YoeB is a bacterial toxin, the ribonuclease of the YefM–YoeB toxin–antitoxin pair.

Target sequence: MKLIFSEQSWSDYLYWQQIDKKIIKRINELIKDIKRTPFSGIGKPEPLKHNLAGFWSRRITDEHRLIYRITDSAIEIASCRYHY

The site spans strands and loops. It includes the target's nonpolar P38, F39, P47, W56 and I70, along with the charged K49 and D72. The binder is a 126-residue nanobody, numbered sequentially along its chain, with binding loops CDR1, CDR2 and CDR3.

Starting binder sequence: EVQLVESGGGLVQPGGSLRLSCAASGFTFSSFHMYWVRQAPGKGLEWVATILSSSGRTYYVDSVKGRFTISRDNAKKSLYLQMNSLRAEDTAVYYCARPYTPSDPSYSDDDTGLYRGQGTLVTVSS

Folding the sequences together gives this model.
């Protein structure tokens, strides 16, 4: 299964690489766990509603979320900064 | 009108089996990932299993792996959950579900992000 970053999520990922090693490490742990079990696991995975219906969320911190979607061929990372 | 109608629940002894069915209508069933979720008495909603729309790849919560099998029949617009080796902790209302779409009614919002049916009760008890 492919791992795909959007322009937004790649920008977020690069931001964290420069700013906070602990946050990037947490994001990497979450992505590893999504690959293992996309709909359960660490970070309190939950489905999102409204304009993000079809996406799931895992907690990076109280302030930041990893937003992702599972397709038939990929794990699509939509964002990994801010709370949505 | 979008409908998901679950059936096949009932009372069963520990170690027993049940097969749940879900009849879907009012949307293009084959285009959606489908879920089974459950709610035990006094508990929140728990994700149980997913089957992807095209690949048919399946995922299960760890507590049911090896015991439950999700399947779908796109021609019959039906989703299934075969539940074997049932345990008391599997007691719950089981819901067939899919992701909300922008066209779904917002008044059915229960903060889950899922469009789901009315559910079918499974009770595992001696």
């Amino acid at each position: 299964m492919k791992l795909i970053f959007s322009e937004q999520s790649w920008s977020d990922y690069l931001y964290w690489q420069q700013i906070d090693k602990k946050i990037i490490k947490r994001i990497n742990e979450l992505i590893k766990d999504i690959k293992r079990t996309p709909f359960s696991g660490i970070g309190k995975p939950e489905p999102l509603k409204h304009n993000l219906a079809g996406f799931w969320s895992r907690r990076i911190t109280d302030e930041h979320r990893l937003i992702y979607r599972i397709t038939d061929s990929a794990i699509e990372i939509a964002s990994c900064r801010y709370h949505y | 009108e979008v409908q998901l109608v679950e059936s096949g629940g009932g009372l069963v002894q520990p170690g027993g089996s049940l097969r749940l069915s879900c009849a879907a209508s009012g949307f293009t069933f084959s285009s959606f990932h489908m879920y089974w979720v459950r709610q035990a008495p006094g508990k929140g909603l728990e994700w149980v299993a997913t089957i992807l729309s095209s690949s048919g790849r399946t995922y299960y919560v760890d507590s049911v792996k090896g015991r439950f099998t999700i399947s779908r029949d796109n021609a019959k617009k039906s989703l299934y959950l075969q539940m074997n080796s049932l345990r008391a902790e599997d007691t719950a209302v089981y819901y067939c579900a899919r992701p909300y779409t922008p066209s779904d009614p917002s008044y059915s919002d229960d903060d889950t992000g899922l469009y789901r049916g009315q559910g079918t009760l499974v009770t595992v008890s001696s």

All structures here are computer models, and the effects on binding are predicted from them rather than measured. Each candidate is built on the best design so far, and mutations always refer to the binder.

The first candidate combines S53A and R57S in CDR2. S53 grazes the target's D72, and R57 rests against its M1. Benchmarked against the starting design, the variant ranks far lower for predicted binding. It cannot be placed reliably on the target. Losing the serine hydroxyl or the long arginine side chain may be responsible, but the two cannot be separated.

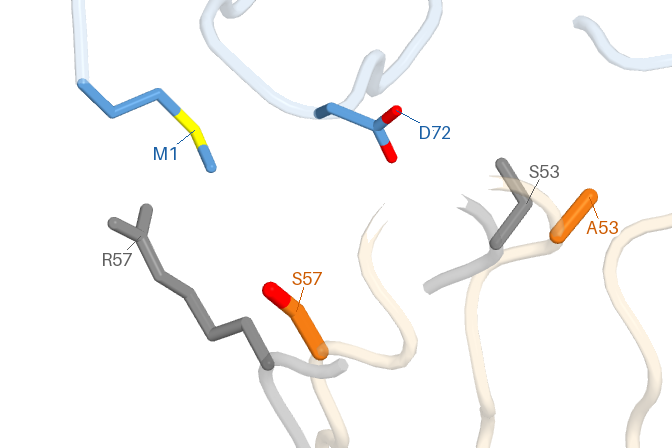
S53A and R57S are shown near target M1 and D72, with old side chains in gray, new ones in orange and target residues in blue. In every panel, a dashed line is a polar contact in that particular model; some don't hold up in repeat predictions, and the text doesn't count them.

The next candidate carries L52F, S53G and Y59V, all in CDR2. L52 lies against target I70 and D72, S53 skims D72, and Y59 covers target P38 and F39. In the prediction, this set falls far short of the starting design. No dependable binding arrangement emerges. Phenylalanine may crowd its neighbors, glycine may loosen the loop, and valine may be too small to replace a ring.

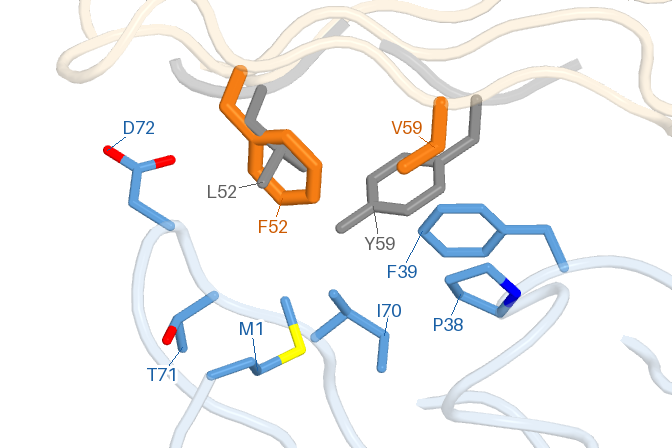
L52F and Y59V are shown with target M1, P38, F39, I70, T71 and D72.

S54I and R57K also alter CDR2, where the backbone of S54 hydrogen-bonds to target D72 and R57 meets target M1. From what the model says, the pair likely diminishes binding sharply. The binder's position becomes uncertain, so contacts offer no explanation, though a branched, nonpolar isoleucine might suit this polar loop poorly.

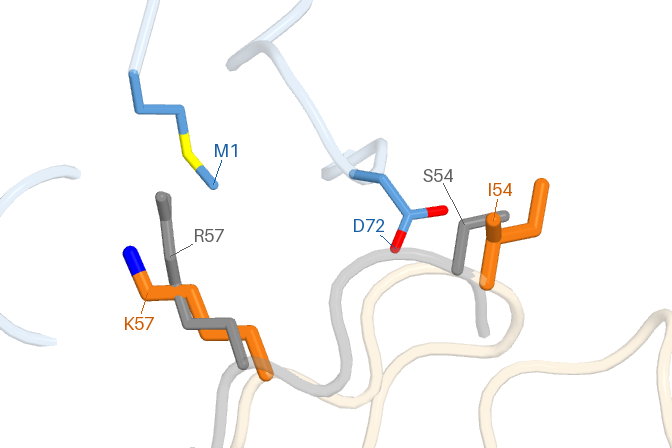
S54I and R57K appear beside target M1 and D72.

P99E replaces a CDR3 proline that sits against target G54. The variant's affinity is estimated to be much higher than that of the starting design, and P99E is carried forward. Glutamate touches the same glycine, so the contacts alone do not explain the gain. Removing the proline ring may let the backbone settle more comfortably, and the carboxylate adds hydrogen-bonding capacity.

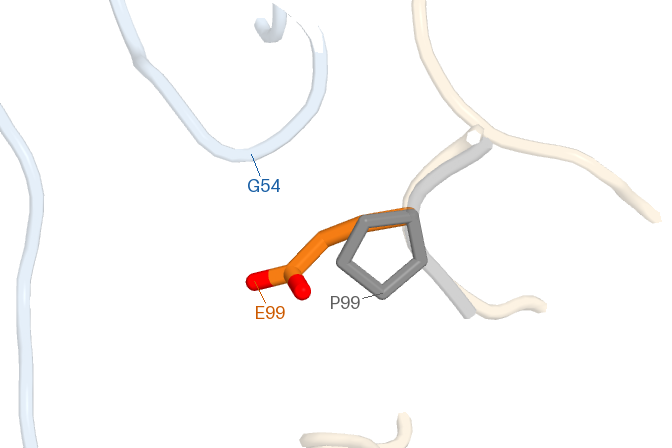
P99E is shown next to target G54.

S31D in CDR1 comes with S54K in CDR2. S31 has no consistent target contact, while S54 touches target D72 and bonds to it through the backbone. What the pair does, in the model, is boost binding, and both mutations join P99E. D31 still lacks a steady partner, and K54 keeps the serine's contacts. A positive lysine near the negative D72 is a plausible benefit, although neither mutation is tested alone.

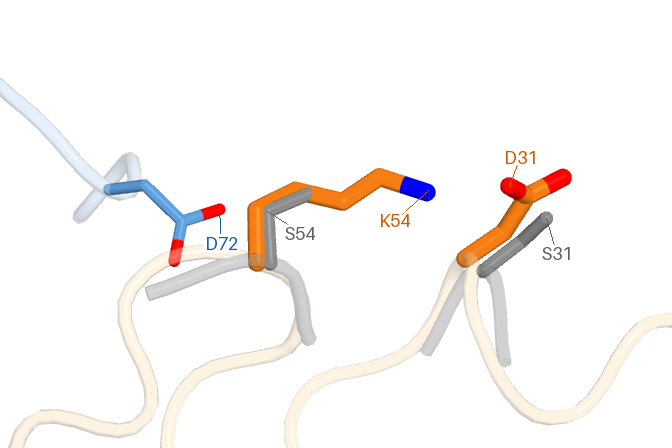
S31D and S54K are drawn with target D72.

Y35W enlarges a CDR1 aromatic residue that nestles against target F39 and W56. Compared with the best design so far, the variant ranks far lower for predicted binding. Tryptophan reaches both partners, but the binder's Y59 loses its contact with F39. The larger ring probably disturbs the fit of the side chains sharing this patch.

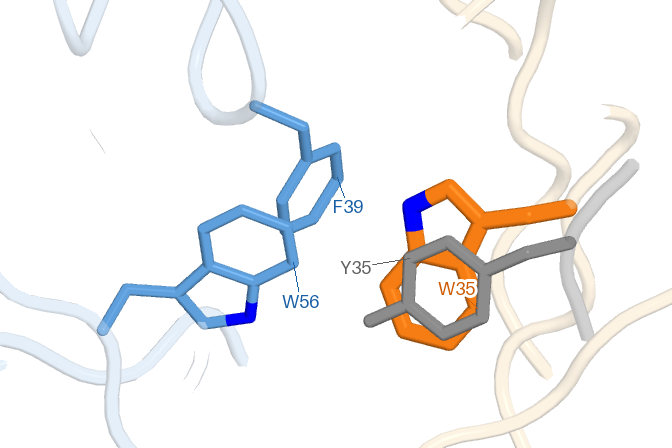
Y35W is shown with target F39 and W56.

Another candidate pairs Y59N with P102T. Y59 lies over target P38 and F39, and P102 in CDR3 brushes target H50 and A53. This set is predicted to underperform the best design so far by a wide margin. Both new residues keep the same partners, while the binder's H33 loses contact with target T71. A small polar amide likely covers the nonpolar patch less well than tyrosine, though P102T may contribute.

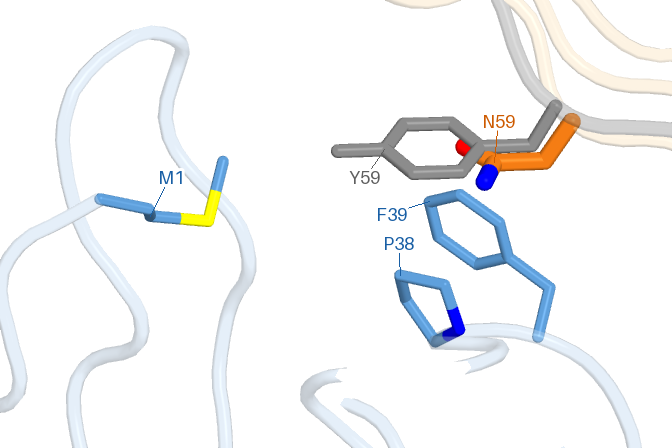
Y59N appears with target M1, P38 and F39.

H33N changes the CDR1 histidine that hydrogen-bonds to the backbone of target I70 and leans on T71. According to the model, it likely diminishes binding. Asparagine preserves the bond to I70 but loses the T71 contact, and a hydrogen bond that the binder's E99 makes to target W56 in the best design so far also disappears. The histidine ring seems to supply useful shape as well as a bonding group.

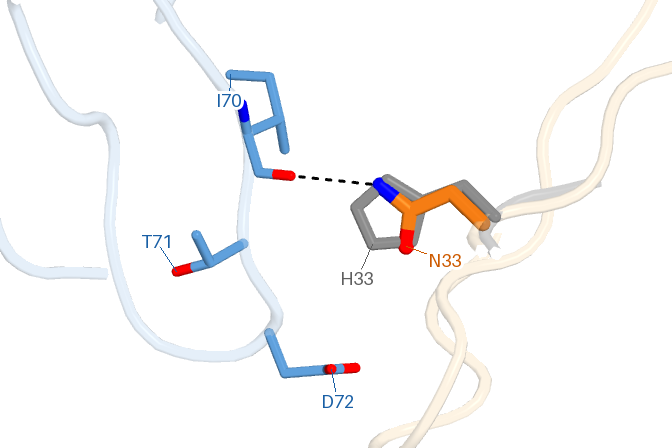
H33N is shown near target I70, T71 and D72.

T50M and S55N both fall in CDR2. T50 touches target F39, while S55 sits against D72 and hydrogen-bonds to it through both backbone and side chain. Affinity is estimated to be far below that of the best design so far. The model finds no trustworthy placement. Methionine may be too long for the space beside F39, or asparagine may fail to reproduce serine's bonding geometry.

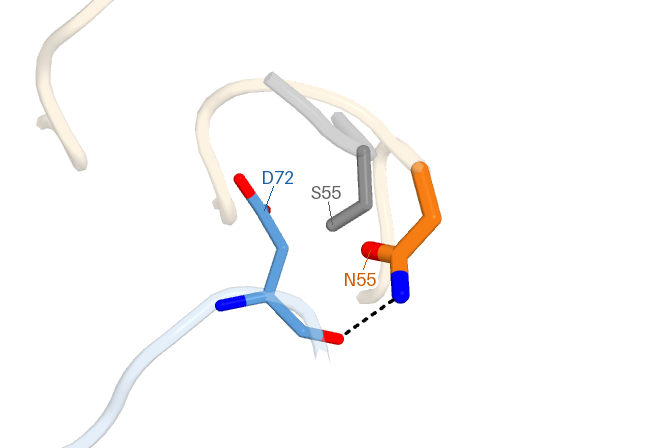
S55N is drawn beside target D72.

Y35D puts an aspartate in place of the tyrosine that meets target F39 and W56. Its predicted effect, basically, is to reduce binding greatly. The complex can no longer be modelled with confidence. Burying a short, charged side chain against two aromatic rings is probably costly. Together with Y35W, this suggests that the position needs a ring of about tyrosine's size.

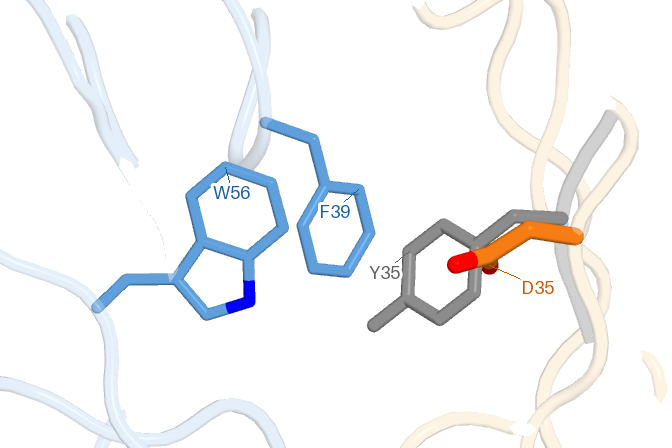
Y35D is shown with target F39 and W56.

S53R, R57L and G113L come as a set. In the best design so far, S53 hydrogen-bonds to target D72, R57 contacts M1, and G113 in CDR3 lightly touches target P47 and L48. Against that design, the variant ranks far lower for computed binding. Its placement is unresolved. Arginine could attract D72 in principle, but may not fit where serine does, and leucine may find little room at position 113.

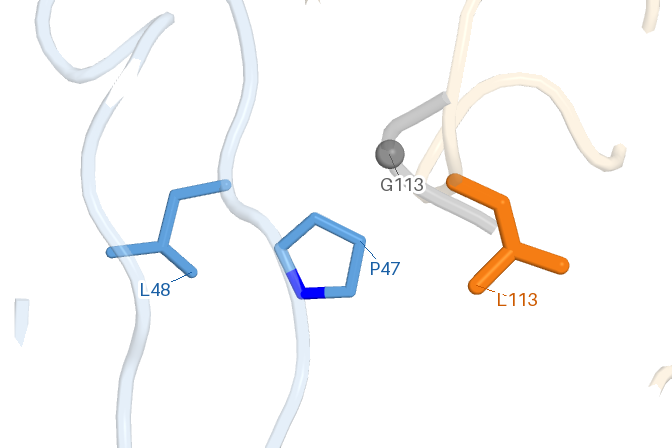
G113L appears near target P47 and L48.

The following candidate carries L52H, S55V and G113W. L52 contacts target I70 and D72, S55 bonds to D72, and G113 skirts P47 and L48. Its predicted standing is far below the best design so far. No reliable complex results. Histidine makes a nonpolar contact more polar, valine lacks a hydroxyl, and tryptophan adds great bulk, so any of them could be at fault.

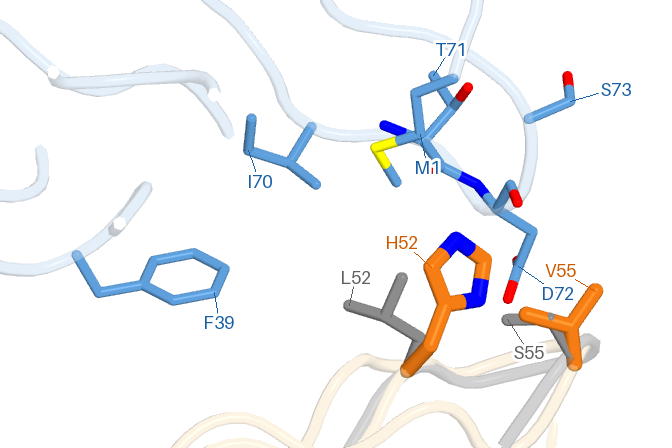
L52H and S55V, with the variant laid onto the earlier design's pose, are shown among target residues including F39, I70 and D72.

P102G removes the CDR3 proline ring that just reaches target H50 and A53. From what the model says, it likely has little effect on binding, and it is not kept. Glycine makes no lasting target contact, which suggests that the proline's light touches contribute little.

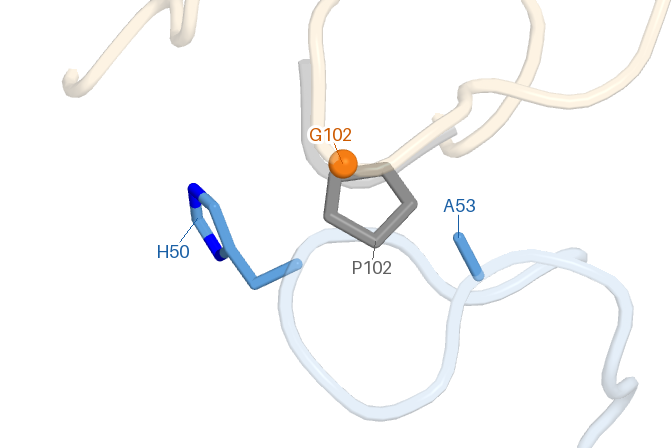
P102G is shown with target H50 and A53.

K54R exchanges one positive residue for another where lysine rests on target D72 and bonds to it through the backbone. Affinity is estimated to be close to that of the best design so far, so K54 stays. Arginine retains the backbone bond but gives up the packing. That bond, and perhaps the charge, seem to matter more than the exact side chain.

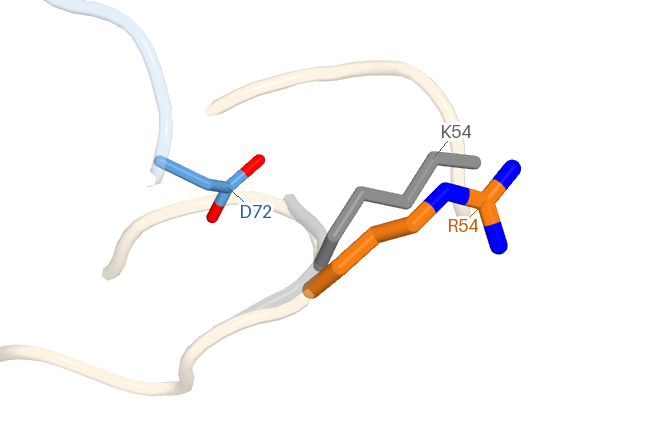
K54R is drawn next to target D72.

E99P and Y107D both alter CDR3. E99 touches target G54 and hydrogen-bonds to W56, whereas Y107 has no regular target partner. What the pair does is reduce predicted binding. The restored proline only grazes G54 and cannot make the bond, and D107 finds no steady contact. Given the earlier P99E result, the reversal is the likelier cause, although Y107D is not tested separately.

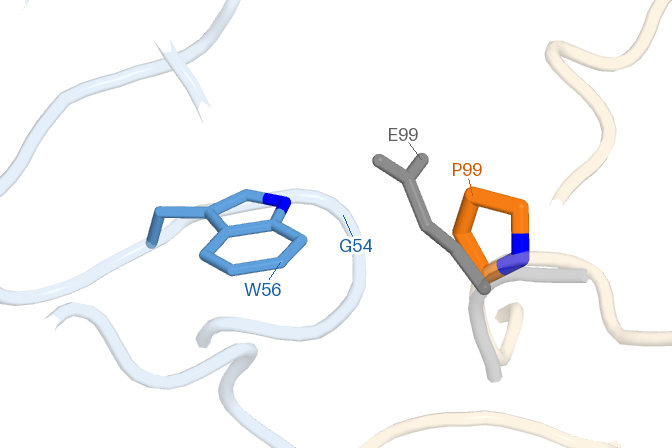
E99P is shown with target G54 and W56.

S55H and P102F introduce rings where S55 bonds to target D72 and P102 brushes H50 and A53. Benchmarked against the best design so far, the variant ranks lower for predicted binding. H55 loses its hold on the target, while F102 only skims target H50, N51 and A53. The lost bonds to D72 are the most plausible reason.

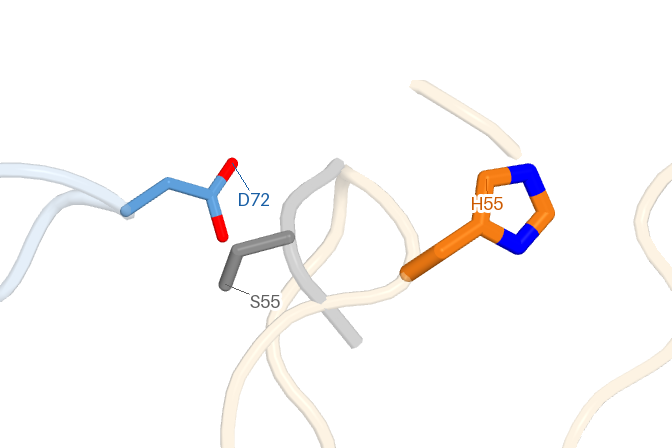
S55H appears beside target D72.

P105D, S106D and T112Y all lie in CDR3. P105 has no stable target contact, S106 faintly touches target H50, and T112 grazes K49. This set is predicted to outperform the best design so far, and all three mutations are kept. D106 lies against K49 and forms a salt bridge with it, Y112 settles on target P47, and D105 has no steady partner. The charge pairing and the ring against proline likely help, though their shares are unknown. The bond from E99 to target W56 is lost, so it appears dispensable here.

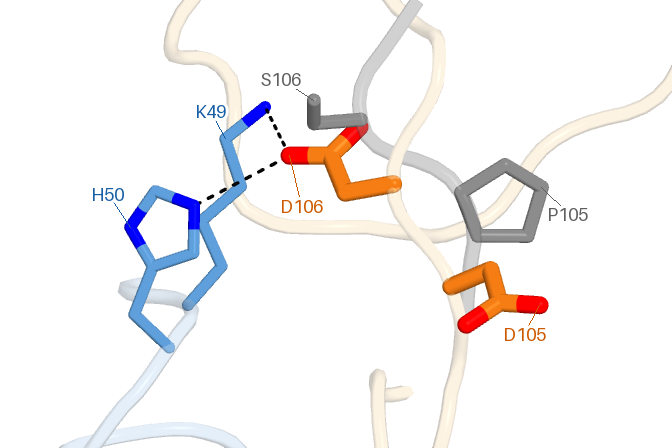
P105D and S106D are shown with target K49 and H50.

The best design overall carries S31D, S54K, P99E, P105D, S106D and T112Y. Its predicted binding is far better than that of the start, and its interface is modelled with confidence.

Final binder sequence: EVQLVESGGGLVQPGGSLRLSCAASGFTFSDFHMYWVRQAPGKGLEWVATILSKSGRTYYVDSVKGRFTISRDNAKKSLYLQMNSLRAEDTAVYYCAREYTPSDDDYSDDDYGLYRGQGTLVTVSS

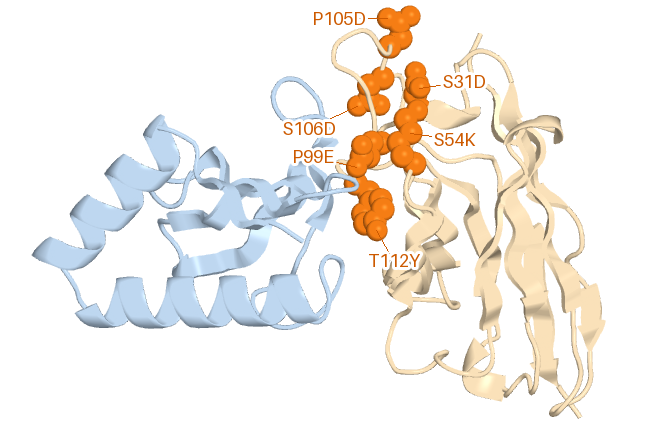
The whole final complex is shown with the target in pale blue, the binder in pale orange and the side chains that differ from the start as orange spheres.

Against YoeB, the predictions favor a closely fitted, largely aromatic cover for the patch formed by target P38, F39 and W56. The binder supplies it with Y35, Y59, T50 and the framework residue W47. Nearby, they favor histidine at 33 to bond to the backbone of target I70 and touch T71, with L52 against I70 and R57 against M1. Target D72 is held by hydrogen bonds from the small serines at 53 and 55 and from the backbone at 54, where lysine and arginine serve about equally.

In CDR3, the predictions prefer glutamate to proline at 99, and favor a combination with an acidic residue at 106 facing target K49 and an aromatic one at 112 against P47. The binder's Y100 and the backbone of D110 also engage K49, while L114 and the backbone of G113 engage P47.

The clearest changes to avoid are a larger ring or a short acid at 35 and asparagine at 33. Shrinking Y59, replacing L52, S53, S55 or R57, and adding bulk at G113 are also disfavored for predicted binding, though that evidence comes only from combined mutations.